Redesigning a minibinder for a DUF995 protein

The starting design is a 72-residue minibinder with three helices. It rests the first two against loops and strands of its target, a DUF995 domain-containing protein from Jannaschia pohangensis. All structures and effects on binding described here come from computer prediction, not from experiments.

Target sequence: MFFPMRGLAAILMGLLASGGAVWAQERPITPEVLLGRIEGRTMAFVDRRTGAVVGYERFLSRSQSQWRDENGKCVRGDVYVEGPTLCFRYEDEPSVAHCWLPFKEGPDVGYRSTLTGEVQLMRDAEPADAECEIVPLS

Starting binder: MSEKEKNPEDALTEEDKKKLKEIVERFAKRVREEGASAEAYMNMYRAILAYYQSGNLSEEEFVELLRILFGL

Folding the sequences together gives this model.
């Protein structure tokens, strides 16, 4: 018995077709489309492996955010699109860009690190969850 | 909750594909230098597959990215 896989030029189709049924389907999200959905919102980010909250992002505009880490420390960041990625640069470490490949997997929106491949899942959060100590400006 | 409707404007541009290739090259180099785990390779493979399955990559582009990722 043989399976005529003629015309299958992609190694993936023949080797990983059954594997695709095991893995959850990921559908890429265009970063610009994603920003349009999350602008003005507060979102929690959780590590997919552990379920632990990594922190909260307030998307102040399409280009500016504020990150609150698990210790309550906040920092302003620039948000921008670079090709297929959504990138964040924070004021406390401006030489480092954190760029992510966003995708949808069922009801979840995930972000895959271009550095490590690890995934964070985005969840709804209340504005109060990301509140920081505000230093008066005058 | 529904996604925005699919349309041609959600496709990767040629510039986006060039950037994706650079991302995969850099990732693969780092993973190999750090004593690559199967999990790291599979994490990036899943992203590349998703682009292919969504119609954003030709078969040739998909195979090229896989060759880069796995060092073939």
């Amino acid at each position: 018995m043989f399976f005529p896989m003629r015309g299958l030029a992609a190694i993936l189709m023949g080797l990983l077709a059954s594997g695709g049924a095991v893995w959850a389907q990921e559908r890429p999200i265009t970063p610009e489309v994603l920003l349009g959905r999350i602008e003005g919102r507060t979102m929690a980010f959780v590590d997919r492996r552990t379920g632990a909250v990594v922190g909260y992002e307030r998307f102040l505009s399409r280009s500016q955010s504020q990150w609150r880490d698990e210790n309550g420390k906040c920092v302003r960041g620039d948000v921008y699109v670079e090709g297929p990625t959504l990138c964040f640069r924070y004021e406390d470490e401006p030489s480092v860009a954190h760029c992510w490949l966003p995708f949808k997997e069922g009801p979840d929106v995930g972000y895959r690190s271009t550095l490590t491949g690890e995934v964070q899942l985005m969840r709804d959060a209340e504005p109060a969850d990301a509140e920081c100590e505000i230093v008066p400006l005058s | 909750m529904s996604e925005k409707e699919k349309n041609p404007e959600d496709a990767l541009t040629e510039e986006d594909k060039k950037k994706l290739k650079e991302i995969v090259e850099r990732f693969a180099k780092r993973v190999r230098e750090e004593g690559a785990s199967a999990e790291a390779y599979m994490n990036m493979y899943r992203a590349i597959l998703a682009y292919y399955q969504s119609g954003n990559l030709s078969e040739e582009e998909f195979v090229e990215l896989l060759r880069i990722l796995f060092g073939l």

On the binder's first helix, Asp16, Lys19 and Ile23 line the target's Glu82 to Pro84 stretch, while Phe27 and Arg30 cover the target loop around Leu115. On the second helix, Glu39 pairs with target Arg49, Asn43 hydrogen-bonds to target Arg112 and Gly117, and Arg46 sits among target Glu26, Arg48 and Arg112. Further along, Ala50 and Tyr51 lean on target Pro28.

Step 1, Leu66→Val in the third helix, is favored by the calculation and becomes the running best. The leucine only grazes target Leu12, whereas the valine settles against target Met13 as the binder shifts. The shorter side chain may let the binder fit this greasy target helix more comfortably.

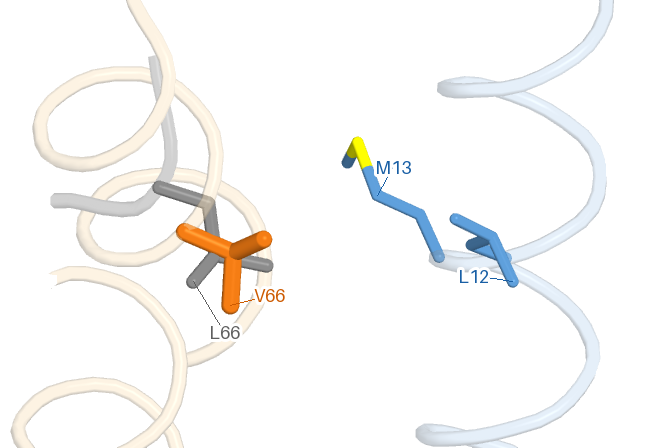
Leu66→Val beside target Leu12 and Met13, with the old side chain gray, the new one orange and target residues blue. Only one of the repeated predictions is pictured each time, with dashes for its possible hydrogen bonds; the text counts only contacts that most of the models share.

Step 2 tries Leu20→Val in the first helix, and the calculation strongly disfavors it. Leucine lightly reaches both Pro84 and Leu101 on the target. Valine rests on Pro84 alone, and binder Lys19 leaves target Gly83. Valine's shorter reach or weaker taste for helices could be responsible. Leu20 stays.

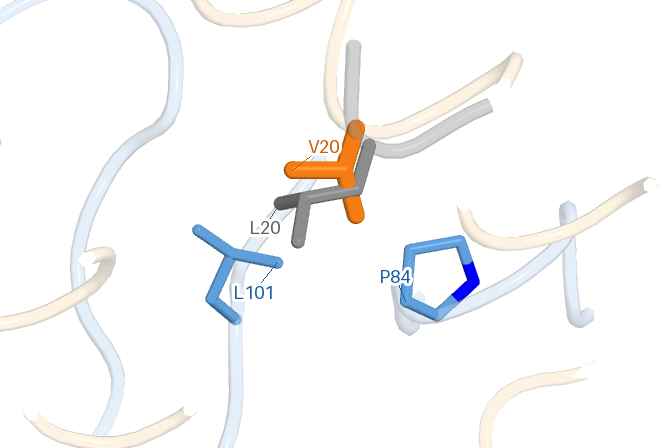
Leu20→Val with target Pro84 and Leu101.

In step 3, the loop change Asp10→Ser is favored and carried forward. In the running best, the aspartate forms a salt bridge with target Arg27. Serine trades this for contact with target Pro28, and binder Tyr51 gains target Leu101. A small neutral residue perhaps lets this region nestle closer.

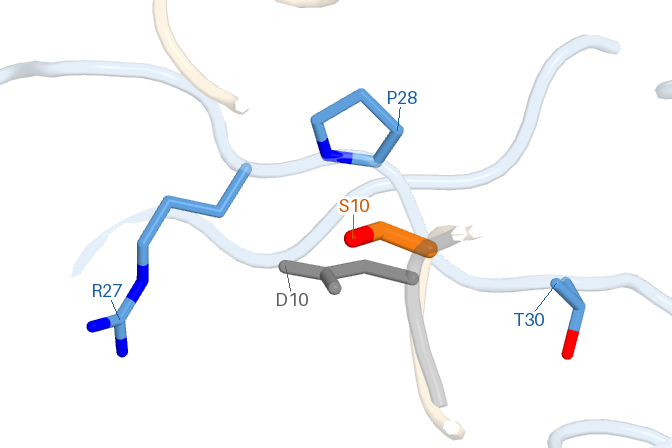
Asp10→Ser with target Arg27, Pro28 and Thr30.

Step 4 combines Ser10→Tyr + Phe27→Asp + Arg30→Tyr, a set that is heavily disfavored and dropped. Beforehand, binder Ser10 touches target Pro28, Phe27 covers target Leu115, Thr116 and Gly117, and Arg30 hydrogen-bonds to the backbone of that leucine. Afterward, the binder cannot be placed reliably at all. Putting a charge where an aromatic ring lay is a plausible cause, but the three changes cannot be separated.

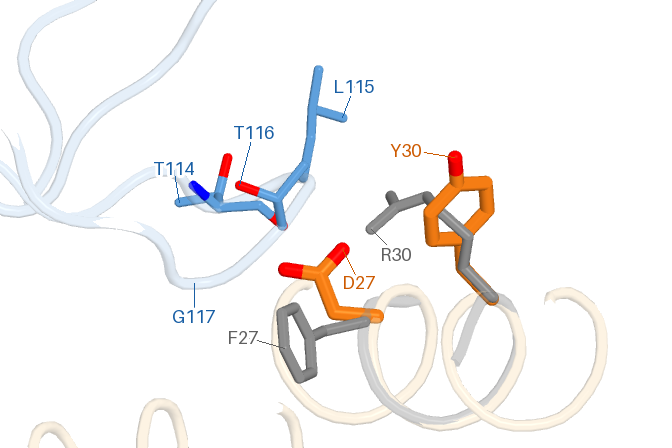
Phe27→Asp and Arg30→Tyr, laid onto the earlier pose, with target Thr114 through Gly117.

Step 5 brings Arg46→Glu + Ala47→Gly + Asn56→Asp. The calculation favors the trio, and all three join the running best. On the second helix, Arg46 sits near the like charge of target Arg48. Glutamate instead forms salt bridges with target Arg48 and Arg112, although it also lies near target Glu26. Binder position 47 remains in faint contact, position 56 has no lasting partner, and Leu20 now presses on target Leu101. The charge reversal is the most obvious explanation, though it is not tested alone.

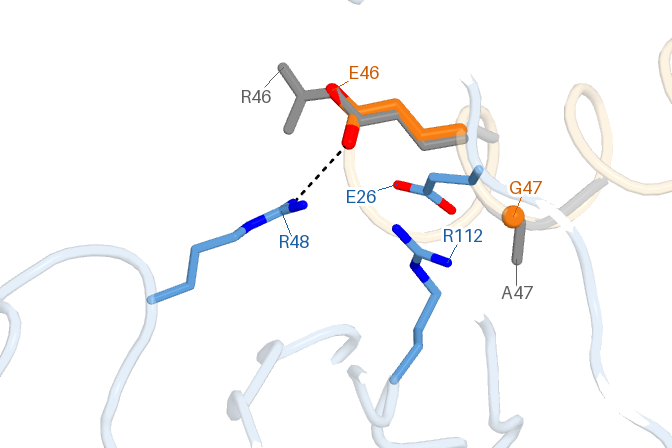
Arg46→Glu and Ala47→Gly with target Glu26, Arg48 and Arg112, the old binder laid onto the new pose.

With Tyr45→Phe in step 6, the calculation is indifferent. This second-helix tyrosine lies against target Leu16, and without its hydroxyl the ring keeps no steady contact. That interaction seems to contribute little, and the running best keeps Tyr45.

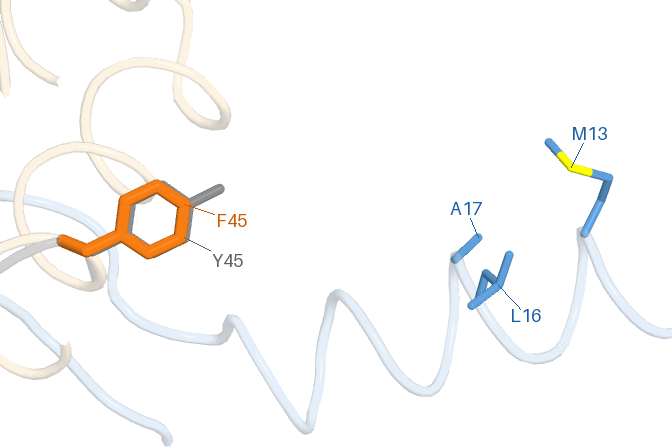
Tyr45→Phe with target Met13, Leu16 and Ala17.

Step 7, Leu72→Phe at the binder's tail, comes out about level and is not kept. Leucine touches target Leu12, while the larger ring finds no regular resting place. This hydrophobic contact also looks dispensable.

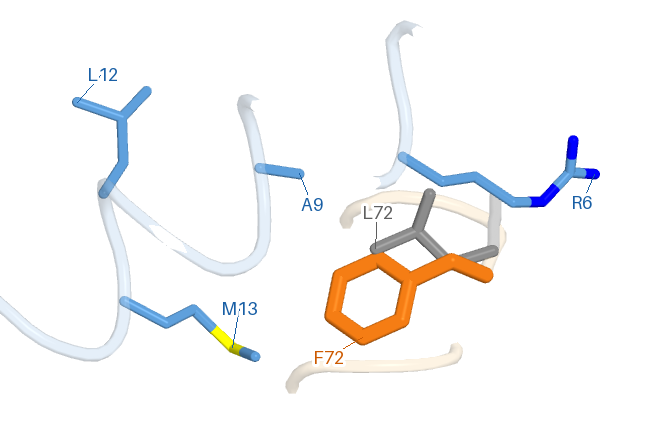
Leu72→Phe with target Arg6, Ala9, Leu12 and Met13.

Step 8 tests Lys19→Asn + Gly47→Ala + Phe62→Met, which the calculation disfavors, so none is retained. Lysine bridges to target Glu82 and lies along Pro84, whereas the shorter, neutral asparagine meets only Gly83. The restored binder Ala47 touches target Arg112, position 62 stays off the interface, and binder Leu20 loses target Leu101. A looser hold by the first helix may be the cost, but no single change can be blamed.

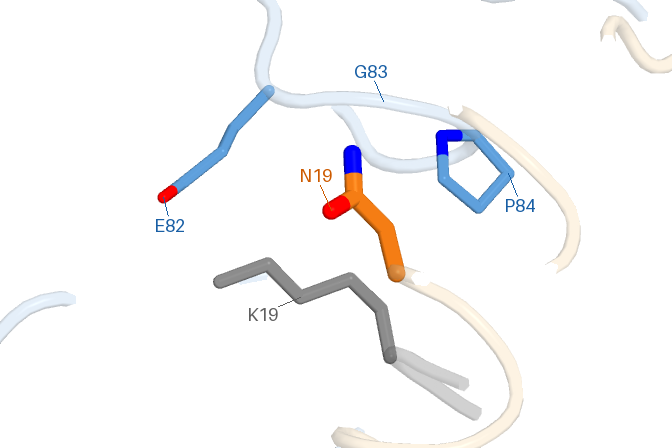
Lys19→Asn with target Glu82, Gly83 and Pro84.

In step 9, Ala11→Gly + Ala40→Gly + Phe70→His is neither favored nor disfavored, and the running best stands. Binder positions 11 and 40 only skim the target, near Thr30 and Thr116 respectively, and position 70 has no steady contact either way. Binder Glu46 loses its bridge to target Arg112, and binder Tyr51 its contact with target Leu101, with no evident net cost.

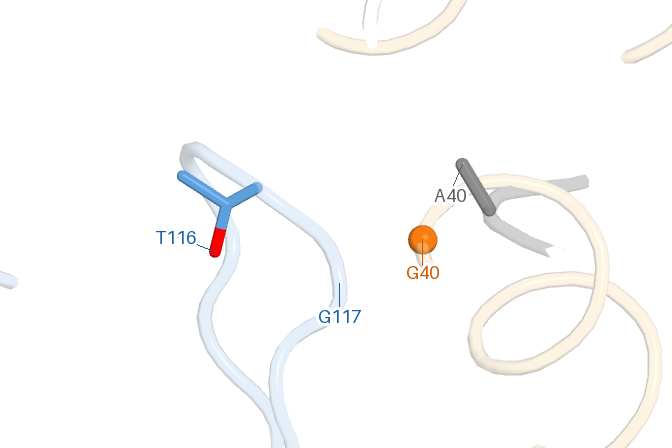
Ala40→Gly with target Thr116 and Gly117.

Step 10 is Glu46→Gln, and the calculation has no real preference, so glutamate stays. The neutral amide gives up the salt bridges to target Arg48 and Arg112 but also escapes the like charge of Glu26. Binder Lys19 loses its bridge to target Glu82, and binder Asn43 its hydrogen bond to target Gly117. The tie suggests that position 46 needs no negative charge, and that any benefit it gave in step 5 may come from removing arginine.

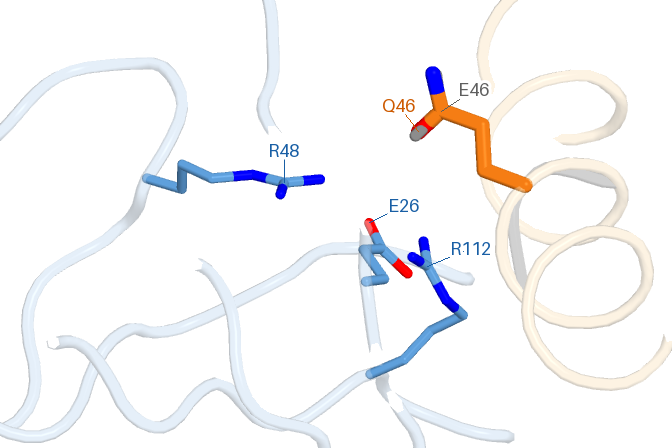
Glu46→Gln with target Glu26, Arg48 and Arg112, the old binder laid onto the new pose.

Glu9→Asp, in step 11, makes little difference and is set aside. In the loop before the first helix, Glu9 uses its backbone to hydrogen-bond with target Thr30 and its side chain to pair with target Arg37. The shorter aspartate holds none of these links. The contacts do not explain why that costs so little.

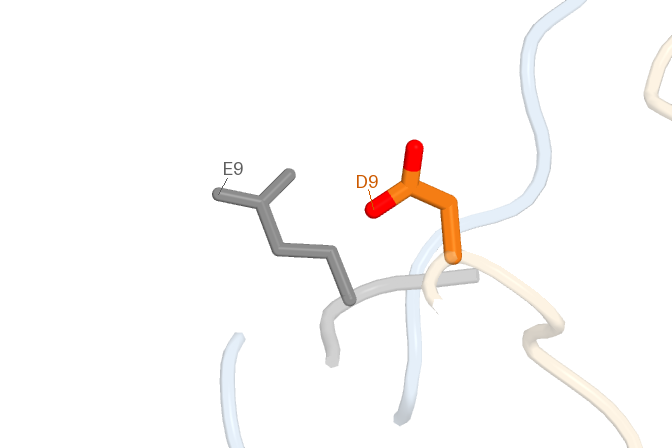
Glu9→Asp, with the old binder laid onto the new pose.

Step 12 reverses the same charge with Glu9→Arg, and the result is again about even. Arginine keeps no contact with target Thr30 or Arg37, and binder Leu20 slips off target Leu101. Glu9 remains, but its polar links appear optional, perhaps because water competes well for them.

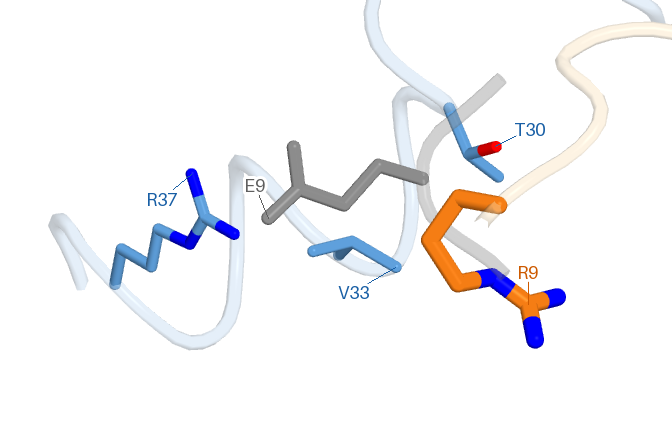
Glu9→Arg with target Thr30, Val33 and Arg37.

Step 13, Asp16→Trp in the first helix, is strongly disfavored by the calculation. Aspartate fits against target Gly83 and Pro84, while tryptophan spans target Pro28 and Pro84 in a shifted pose. Binder Lys19 loses its salt bridge, and target Gly117 loses both the packing of binder Phe27 and the hydrogen bond from binder Asn43. The bulky ring probably levers the binder out of its seat. Asp16 stays.

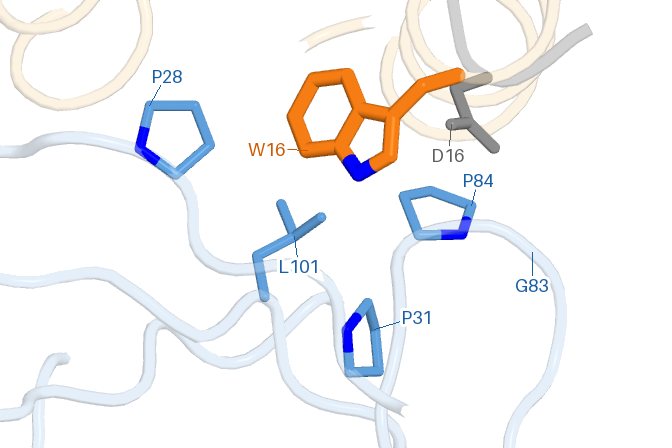
Asp16→Trp with target Pro28, Pro31, Gly83, Pro84 and Leu101.

Step 14 makes Ala50→Pro + Phe62→Tyr + Val63→Asn, which is disfavored by a wide margin and discarded. Position 50 still meets target Glu26 and Pro28, and the two third-helix positions have no steady target contact before or after. Yet the binder moves, losing Leu20's contact with target Leu101 and the same links to target Gly117 as in step 13. Proline may distort the second helix, or the more polar replacements may unsettle the binder's fold.

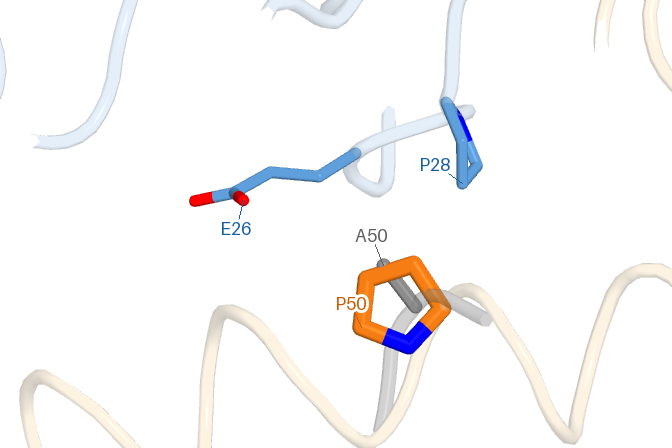
Ala50→Pro with target Glu26 and Pro28.

For step 15 the change is Tyr51→Glu, and the calculation sharply disfavors it. The tyrosine lies against target Pro28 and Leu101. Glutamate has no stable partner, and the binder adopts a different pose. This nonpolar patch likely suits a broad ring far better than a charge that prefers water, so Tyr51 is retained.

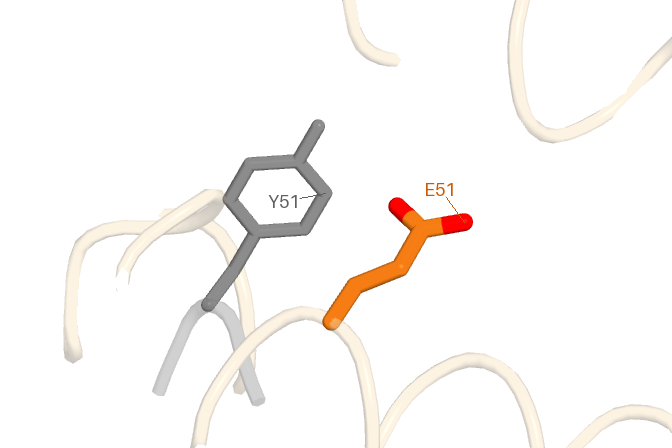
Tyr51→Glu, with the old binder laid onto the new pose.

Step 16, Asn43→Trp in the second helix, is disfavored and left out. Tryptophan keeps the backbone hydrogen bond to target Arg112 and touches Gly117 and Glu118, but loses asparagine's hydrogen bond to the Gly117 backbone. Binder Leu12 and Asp56 gain target Pro28, while binder Asp16, Lys19 and Phe27 lose target Gly83, Glu82 and Gly117, respectively. Making room for the ring seems to disturb the first helix.

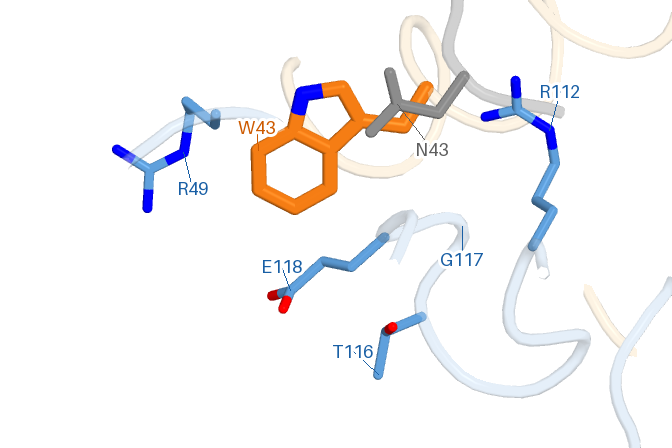
Asn43→Trp with target Arg49, Arg112, Thr116, Gly117 and Glu118.

The best design overall is the one from step 5, carrying Asp10→Ser + Arg46→Glu + Ala47→Gly + Asn56→Asp + Leu66→Val. The calculation strongly favors it over the start, and its interface is predicted with confidence.

Final binder: MSEKEKNPESALTEEDKKKLKEIVERFAKRVREEGASAEAYMNMYEGILAYYQSGDLSEEEFVELVRILFGL

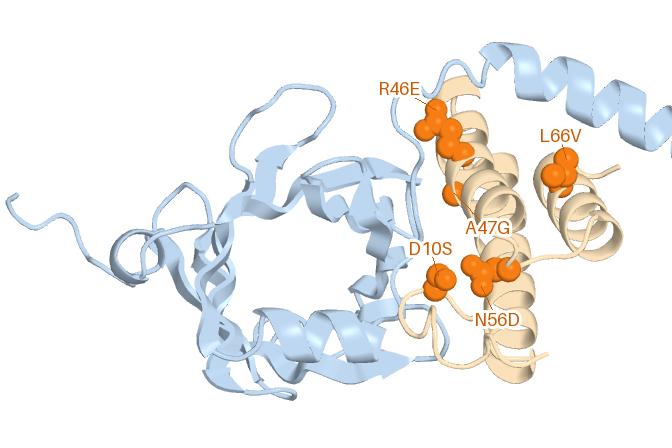
The final complex, with the target pale blue, the binder pale orange and side chains that differ from the start as orange spheres.

For this target, the predictions favor a binder that covers the nonpolar surface of Pro28, Pro84 and Leu101 with well-sized side chains. The clearest evidence is for the binder's aromatic Tyr51, leucine over valine at 20, and compact polar residues at 16 and 43. Grouped changes also suggest keeping Phe27 and Arg30 over the target's Leu115 loop, a long lysine at 19 and a helix-friendly alanine at 50. Smaller residues are preferred at 10 and 66, namely serine and valine, and either glutamate or glutamine suits position 46 beside the target's arginines.

The predictions argue against tryptophan at binder positions 16 and 43 and glutamate at 51, and less certainly against aspartate at 27 and proline at 50. Contacts from positions 9, 45 and 72 can each go at little computed cost, as can several salt bridges. What the predictions seem to reward most is keeping the first two helices snugly seated.